Student: The target is a galectin from Panagrolaimus davidi: MTHELNVDSTYIRLVRPNDRFSITLTANYQKNIAFRIRADNQMVFVGCKGGMFRKPGENVTVNFFVQSEFDTFKISVDYTEVETAANENPFFGELQPRQELVKIIKIEVHSVDNDN

The starting binder is this antibody Fv: VH: QVQLVQSGAEVKKPGSSVKVSCKASGGNFSLRHIGWVRQAPGQGLEWVGSVFPLYNTANYARKFQGRVTITADKSSNIAYMELTSLRFEDTAVYYCARNDREKKKKKKPNSFGFMDVWGQGTTVTVSS VL: QSALTQPPSASGSPGQSVTISCTGTYNDDDDGIVWSWYQQHAGKVPKLMIFEASNRASGVPDRFSGSKSGNTASLTVSGLQAEDEADYYCSSADLFDKTGVFGGGTKLTVL

Backbone model:
Amino acid sequence: MTHELNVDSTYIRLVRPNDRFSITLTANYQKNIAFRIRADNQMVFVGCKGGMFRKPGENVTVNFFVQSEFDTFKISVDYTEVETAANENPFFGELQPRQELVKIIKIEVHSVDNDN
Amino acid sequence: QVQLVQSGAEVKKPGSSVKVSCKASGGNFSLRHIGWVRQAPGQGLEWVGSVFPLYNTANYARKFQGRVTITADKSSNIAYMELTSLRFEDTAVYYCARNDREKKKKKKPNSFGFMDVWGQGTTVTVSS
Amino acid sequence: QSALTQPPSASGSPGQSVTISCTGTYNDDDDGIVWSWYQQHAGKVPKLMIFEASNRASGVPDRFSGSKSGNTASLTVSGLQAEDEADYYCSSADLFDKTGVFGGGTKLTVL
Repeated sequence: MTHELNVDSTYIRLVRPNDRFSITLTANYQKNIAFRIRADNQMVFVGCKGGMFRKPGENVTVNFFVQSEFDTFKISVDYTEVETAANENPFFGELQPRQELVKIIKIEVHSVDNDN
Repeated sequence: QVQLVQSGAEVKKPGSSVKVSCKASGGNFSLRHIGWVRQAPGQGLEWVGSVFPLYNTANYARKFQGRVTITADKSSNIAYMELTSLRFEDTAVYYCARNDREKKKKKKPNSFGFMDVWGQGTTVTVSS
Repeated sequence: QSALTQPPSASGSPGQSVTISCTGTYNDDDDGIVWSWYQQHAGKVPKLMIFEASNRASGVPDRFSGSKSGNTASLTVSGLQAEDEADYYCSSADLFDKTGVFGGGTKLTVL
């Protein structure tokens, strides 16, 4: 319970021919959190590229669509604490958050055959 | 065979703009990143940016953010790099490059990260 | 945003081995960073030698090898030949940001 932001899975098996999945992010922290979501595969559509949580227990479900065959890729969920008055997600501003203040959750996605 | 053929040399004045073209032949243009790398006289290689032609989405080195625009035209298989507000230190050879290797179907589907097909280079000289 | 540091020069005699290092300024241990090496002879376009830290590009002799440990990539040229005299550049790419950077280059002299 030391994580300010939780994901419901950090390891996803996507059984072929499925090309879609989702991840739910939940805020566990009493301070405001900004986040961004990126993938290391350019053929992955990310339904929500980022946002901000302003209350503990808030969540968002992010949908993903993979537009090509793949073996594996990773999703990076980056997050940082923001001031209550912040109106802009710093990940999408001119200046990025300082790297030492950014926390990262990595999610592995594996494409597998149905072996049964 | 993938080849990248760039537009000819340019001589420009400070404060003006230049647009270099890079025509790809062969391969699947839409699905390959086109990167841009420059080399000033006597200097090393410097990454400028890249474009993914399928979505025409570009990423730039911070140094060039706000002055460079990189685009791709899927119908003609041409990528472009435009650099504005030219300075004397922008004098360089500008290369386009892309990955000519087939993506490994069972390992990593991403061709970004290395460049194994290079254009011949375009010399841009900024001079008054 | 990462800077890559290479030695500005390296040298060896024919038949010897030379290793060129390339060090990033930030810890980049995650799988989202990939390394490559390029050779450039004077007046020529760069040529990819090593991709993904340790894989030789097509047509590259097996006396060229690459490795990495932590935030340092290494290029080793064994059995040095006169034609290996060139500039060598390391590069790293962030697969999440789709951005790259080059090191400053190493001039390799074959004595």

Tutor: Every structure and binding effect we discuss is computed rather than measured.

Student: Numbering sequentially along each chain, how would binding shift if the binder took on VH Leu31Ile/VL Tyr26Leu?

Tutor: It would probably not shift, so the starting design remains the current lead. In CDR-H1, isoleucine rests against target Met43 just as leucine does, a swap between hydrophobic side chains of equal size. In CDR-L1, Tyr26 only grazes target Gln99, so little seems lost when leucine makes no lasting contact.

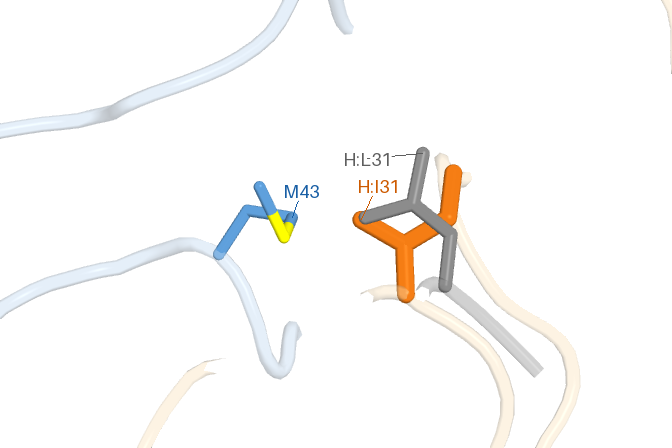
VH Leu31Ile beside target Met43, with the old side chain gray, the new one orange and target residues blue. In every panel, a dashed line is a polar contact in that particular model; the text counts only contacts that most of the models share.

Student: How does the VH Phe52Leu mutant stack up against the current lead?

Tutor: Far behind it in predicted binding. Phe52 in CDR-H2 lies against target Gln42 and Met43, and with leucine there the binder cannot be placed reliably. The broad aromatic ring may offer those flexible side chains a surface that leucine cannot match.

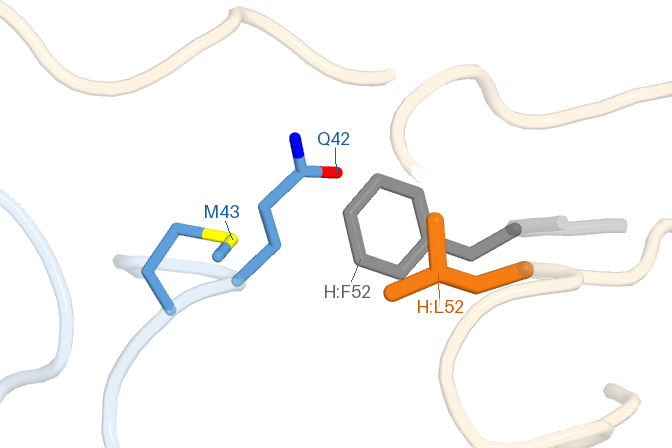
VH Phe52Leu with target Gln42 and Met43.

Student: How would VH Lys103Arg change the interaction?

Tutor: It likely wouldn't change it, and lysine stays. Neither residue keeps up a contact with the target from this CDR-H3 position, and the positive charge is preserved.

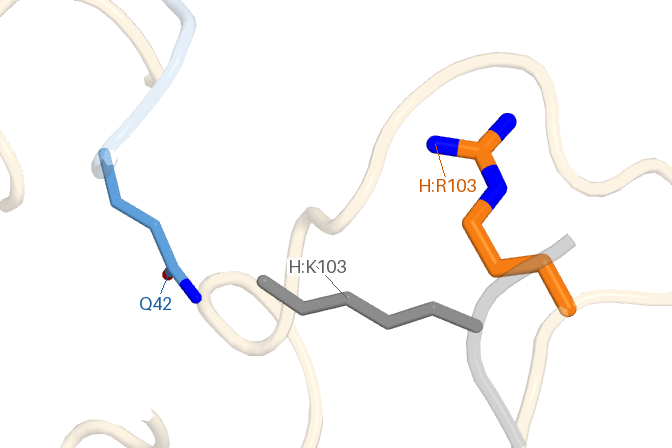
VH Lys103Arg with target Gln42.

Student: If we swap in VH Leu31Thr, does the binder hold on any differently?

Tutor: Yes, it is predicted to hold on better, and this mutant becomes the current lead. Threonine is smaller and more polar than leucine, yet still sits against target Met43. Elsewhere, VL Asp31 stops packing against target Lys74. These contacts don't explain the gain.

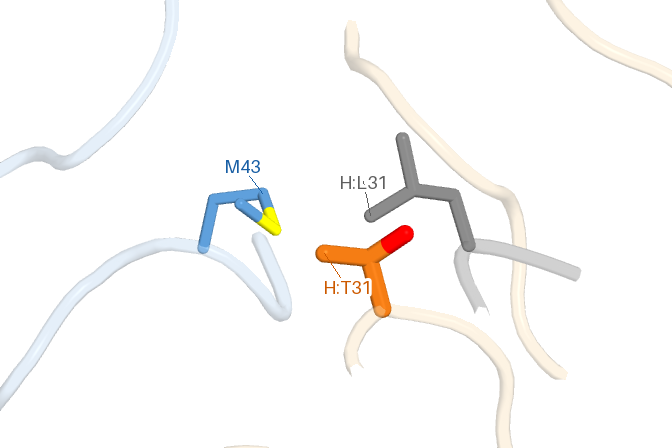
VH Leu31Thr with target Met43.

Student: Does VH Lys107Tyr/VL Asp97Trp disrupt or promote association with the target?

Tutor: Association is predicted to be severely disrupted, so neither is kept. In the current lead, Lys107 in CDR-H3 just brushes target Glu69, Phe70 and Asp71, while Asp97 in CDR-L3 forms a salt bridge with target Arg38. The mutant has no dependable binding pose. Both replacements trade a charge that complements the nearby target for a bulky aromatic group, so either could be responsible.

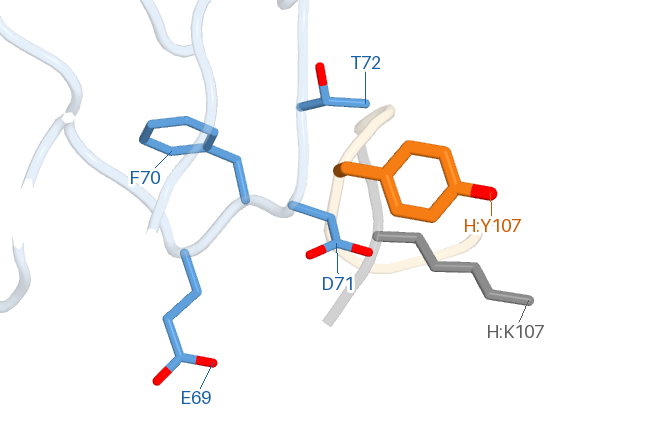
VH Lys107Tyr with target Glu69, Phe70, Asp71 and Thr72.

Student: Should VL Leu95Tyr/Asp97Ser go into the affinity-maturation round?

Tutor: No; it is expected to undermine binding badly. Leu95 in CDR-L3 leans on target Asp40, while Asp97 pairs with target Arg38, and no convincing arrangement emerges once both are replaced. Serine lacks the charge for that pairing and tyrosine might crowd the site, but their effects cannot be separated here.

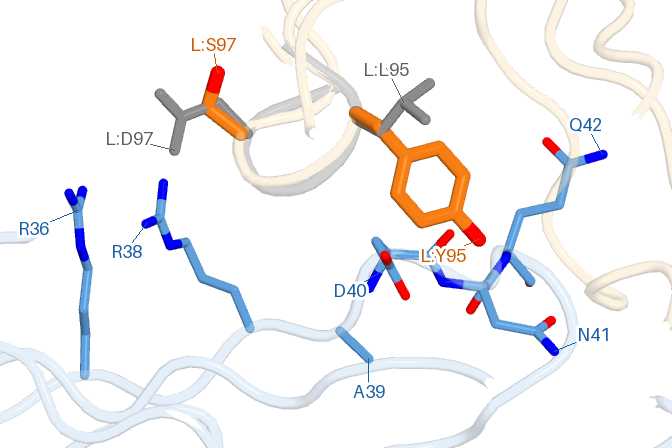
VL Leu95Tyr/Asp97Ser laid onto the earlier design's pose, with target residues including Arg38 and Asp40.

Student: How would binding shift with VL Leu95Val/Asp97Arg?

Tutor: It would probably weaken sharply, so the current lead stands. Again, the binder's placement is uncertain. Valine shortens the side chain that meets target Asp40, and arginine brings a positive charge to the position facing target Arg38. Repulsion is plausible, and the loss of VL Asp97 is a common thread in these three double mutants, though none isolates it.

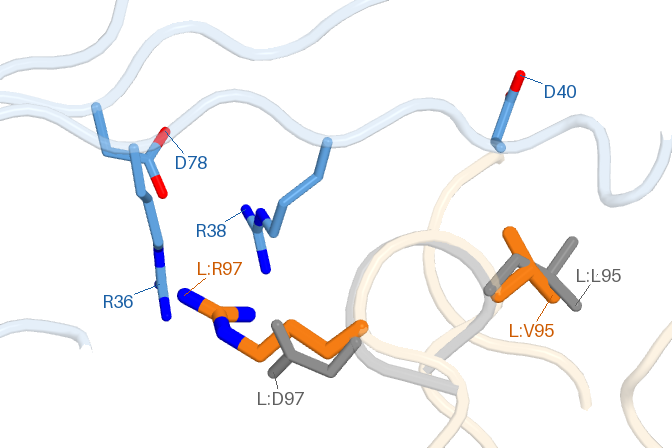
VL Leu95Val/Asp97Arg laid onto the earlier design's pose, with target Arg36, Arg38, Asp40 and Asp78.

Student: How does VL Gly32Asp compare with the current lead?

Tutor: It comes out ahead in predicted binding and is carried forward. Gly32 in CDR-L1 has no stable contact, whereas aspartate forms salt bridges with target Lys74 and Lys106. Nearby, VL Tyr26 settles against target Gln99, and VL Asp30 gains a backbone hydrogen bond with target Lys74. There are costs: the new carboxylate lies close to the like-charged target Asp40, and VH Lys108 loses its salt bridge to that residue. Pairing with the lysines apparently outweighs them.

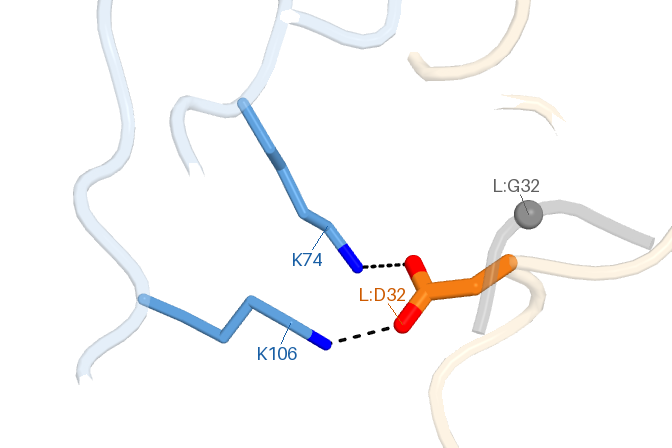
VL Gly32Asp with target Lys74 and Lys106.

Student: What would VH Pro109Lys do to the interaction?

Tutor: It would likely leave it about the same, so the current lead is unchanged. Pro109 in CDR-H3 nestles against target Asn41 and Phe73. Lysine instead makes a salt bridge with target Asp40 and lies along Thr72, which looks like an even trade.

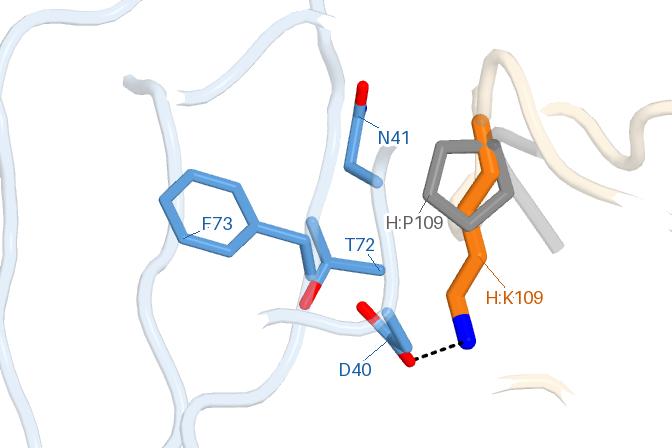
VH Pro109Lys with target Asp40, Asn41, Thr72 and Phe73.

Student: If we swap VH Phe52Leu into this lead, does the binder hold on any differently?

Tutor: Yes, it is predicted to lose some hold, so phenylalanine stays. This time there is a pose to inspect: leucine still meets target Gln42 but no longer packs against Met43. That suggests the ring's value lies in covering both.

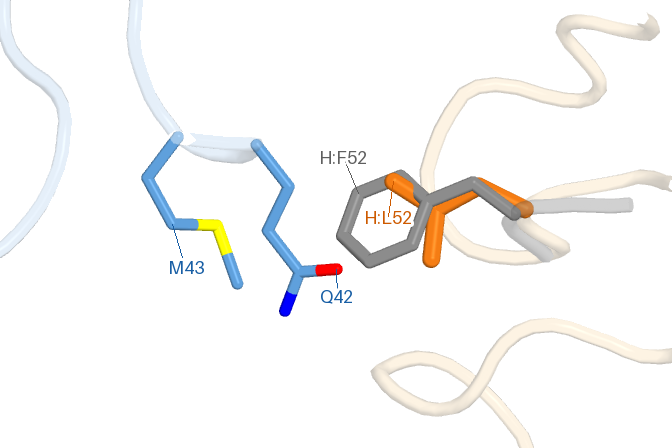
VH Phe52Leu beside target Gln42 and Met43.

Student: Does VH His33Pro/Pro109Lys disrupt or promote association?

Tutor: Association is predicted to be promoted, and both replacements enter the current lead. In CDR-H1, Pro33 only skims target Gln42, as His33 does in the preceding lead. Lys109 gives up proline's packing against target Asn41 and Phe73 for a backbone hydrogen bond with Asn41. Since Pro109Lys alone makes little difference, His33Pro seems to matter, either by itself or together with it. Proline restricts the backbone, so loop shape might be involved, but the contacts don't settle that.

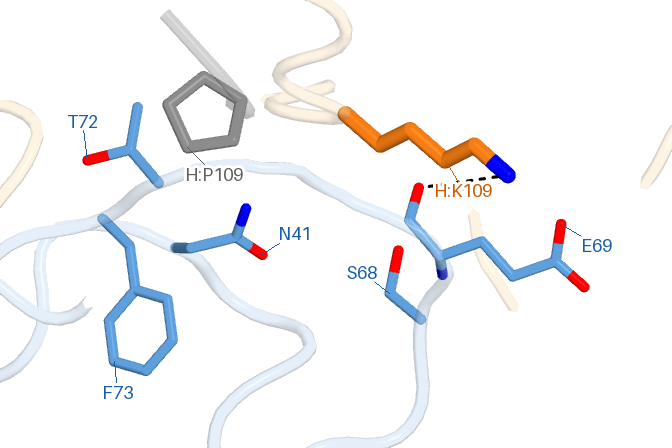
VH Pro109Lys with target residues including Asn41, Thr72 and Phe73.

Student: Should VL Asp97Gln go into the affinity-maturation round?

Tutor: No; modelled binding falls steeply. The salt bridge with target Arg38 gives way to a glancing contact, the binder shifts, and VH Leu54 comes away from target Met43. Glutamine is polar but longer and uncharged. This mutant isolates VL position 97, and suggests that its charge pair helps hold the wider interface in place.

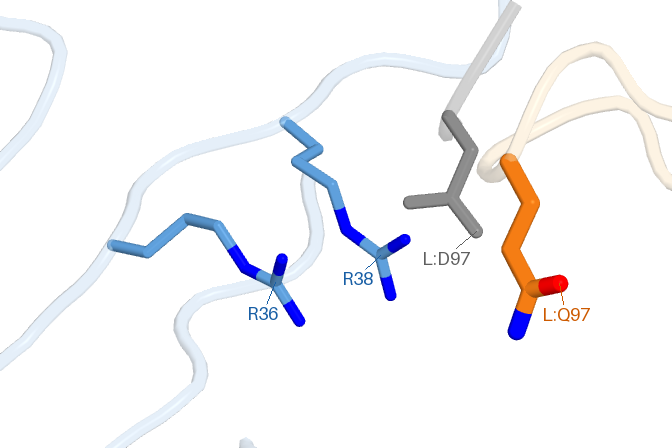
VL Asp97Gln with target Arg36 and Arg38.

Student: How would binding shift if the binder took on VH Thr31Leu?

Tutor: It would probably not shift, and threonine is retained. Either residue contacts target Met43, although with leucine restored VH Leu54 loses its own contact there. Threonine's earlier advantage therefore seems to depend on the rest of the design.

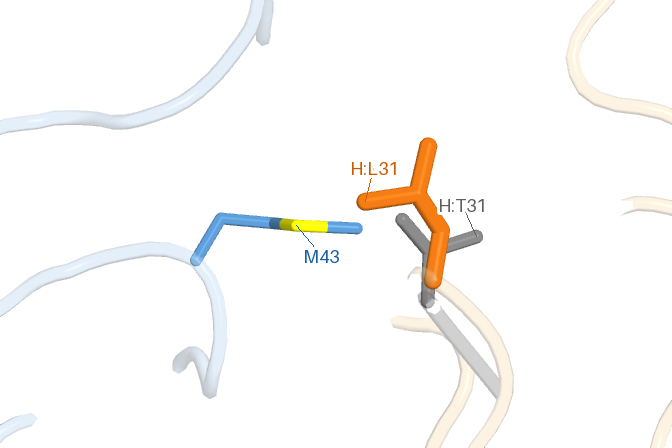
VH Thr31Leu with target Met43.

Student: How does VH Phe52Ser stack up against the current lead?

Tutor: Behind it in computed binding, so it is set aside. Serine keeps the contact with target Gln42 and loses the one with Met43. A small polar side chain thus falls short in the same way as leucine, which supports the idea that this position needs the ring's reach.

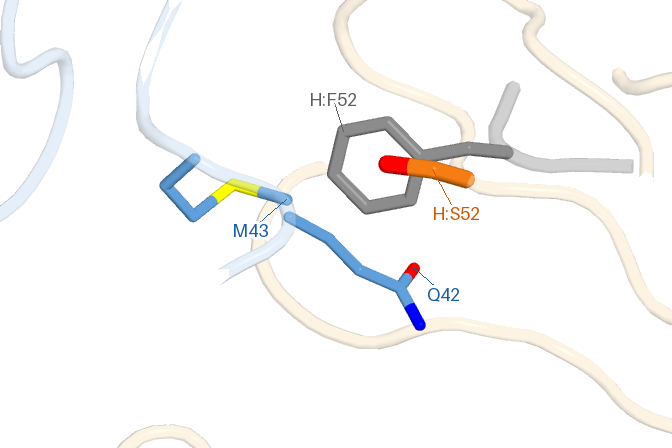
VH Phe52Ser with target Gln42 and Met43.

Student: How would VL Phe96Val/Asp97Thr change the interaction?

Tutor: It is expected to weaken it greatly, and neither replacement is kept. Phe96 in CDR-L3 fits against target Arg38, Ala39, Asp40, Lys74, Ile75, Ser76 and Lys106. The mutant adopts a different pose, in which valine meets only Arg38 and threonine has no persistent contact. Losing the ring probably hurts, but the Asp97 salt bridge goes too, so the ring's share is unknown.

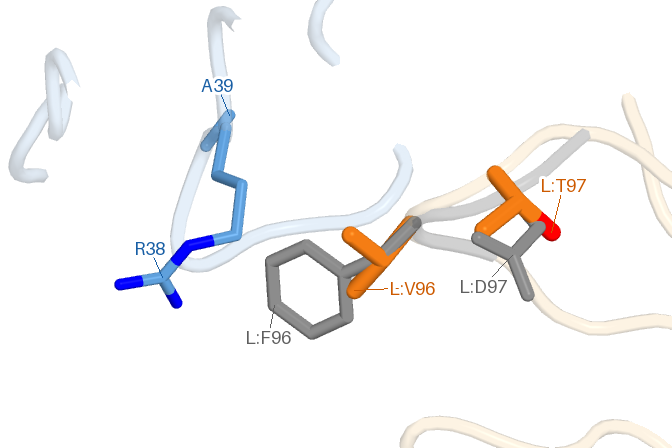
VL Phe96Val/Asp97Thr with target Arg38 and Ala39, the old binder laid onto the new pose.

Student: Which design comes out best overall?

Tutor: The one carrying VH Leu31Thr/His33Pro/Pro109Lys and VL Gly32Asp. It is predicted to bind far better than the start, with moderate confidence in the modelled interface. Its sequence is: VH: QVQLVQSGAEVKKPGSSVKVSCKASGGNFSTRPIGWVRQAPGQGLEWVGSVFPLYNTANYARKFQGRVTITADKSSNIAYMELTSLRFEDTAVYYCARNDREKKKKKKKNSFGFMDVWGQGTTVTVSS VL: QSALTQPPSASGSPGQSVTISCTGTYNDDDDDIVWSWYQQHAGKVPKLMIFEASNRASGVPDRFSGSKSGNTASLTVSGLQAEDEADYYCSSADLFDKTGVFGGGTKLTVL

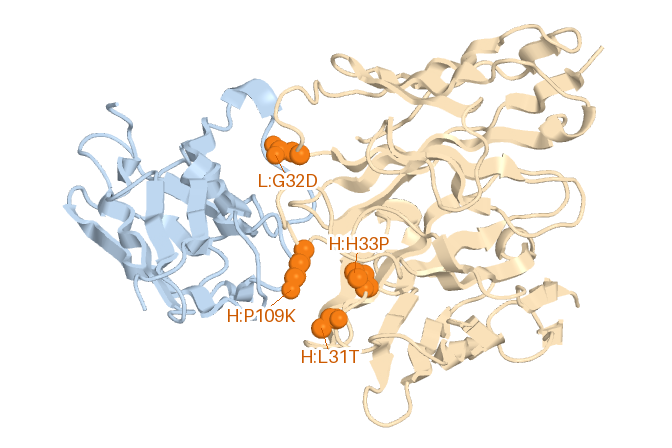
The whole final complex, with the target pale blue, the binder pale orange and side chains that differ from the start as orange spheres.

Student: So what does this target want from a binder?

Tutor: The predictions favor acidic side chains facing the basic residues on its strands: VL Asp97 for target Arg38, and VL Asp32 for target Lys74 and Lys106. They favor phenylalanine at VH position 52, spanning target loop residues Gln42 and Met43. VL Phe96 also looks worth keeping for its broad packing, though it is never replaced alone.

In CDR-H3, the favored design has polar contacts with that same target loop: VH Lys108 forms a salt bridge with target Asp40 again, and VH Lys109 has its backbone hydrogen bond to target Asn41. Lys109 is favored in company with VH Pro33. There is more latitude at VH position 31, where threonine, leucine and isoleucine all meet target Met43, and at VH position 103, where arginine serves as well as lysine.

The predictions argue against shrinking VH Phe52 and, above all, against giving up VL Asp97, since every mutant lacking it is expected to bind far more weakly.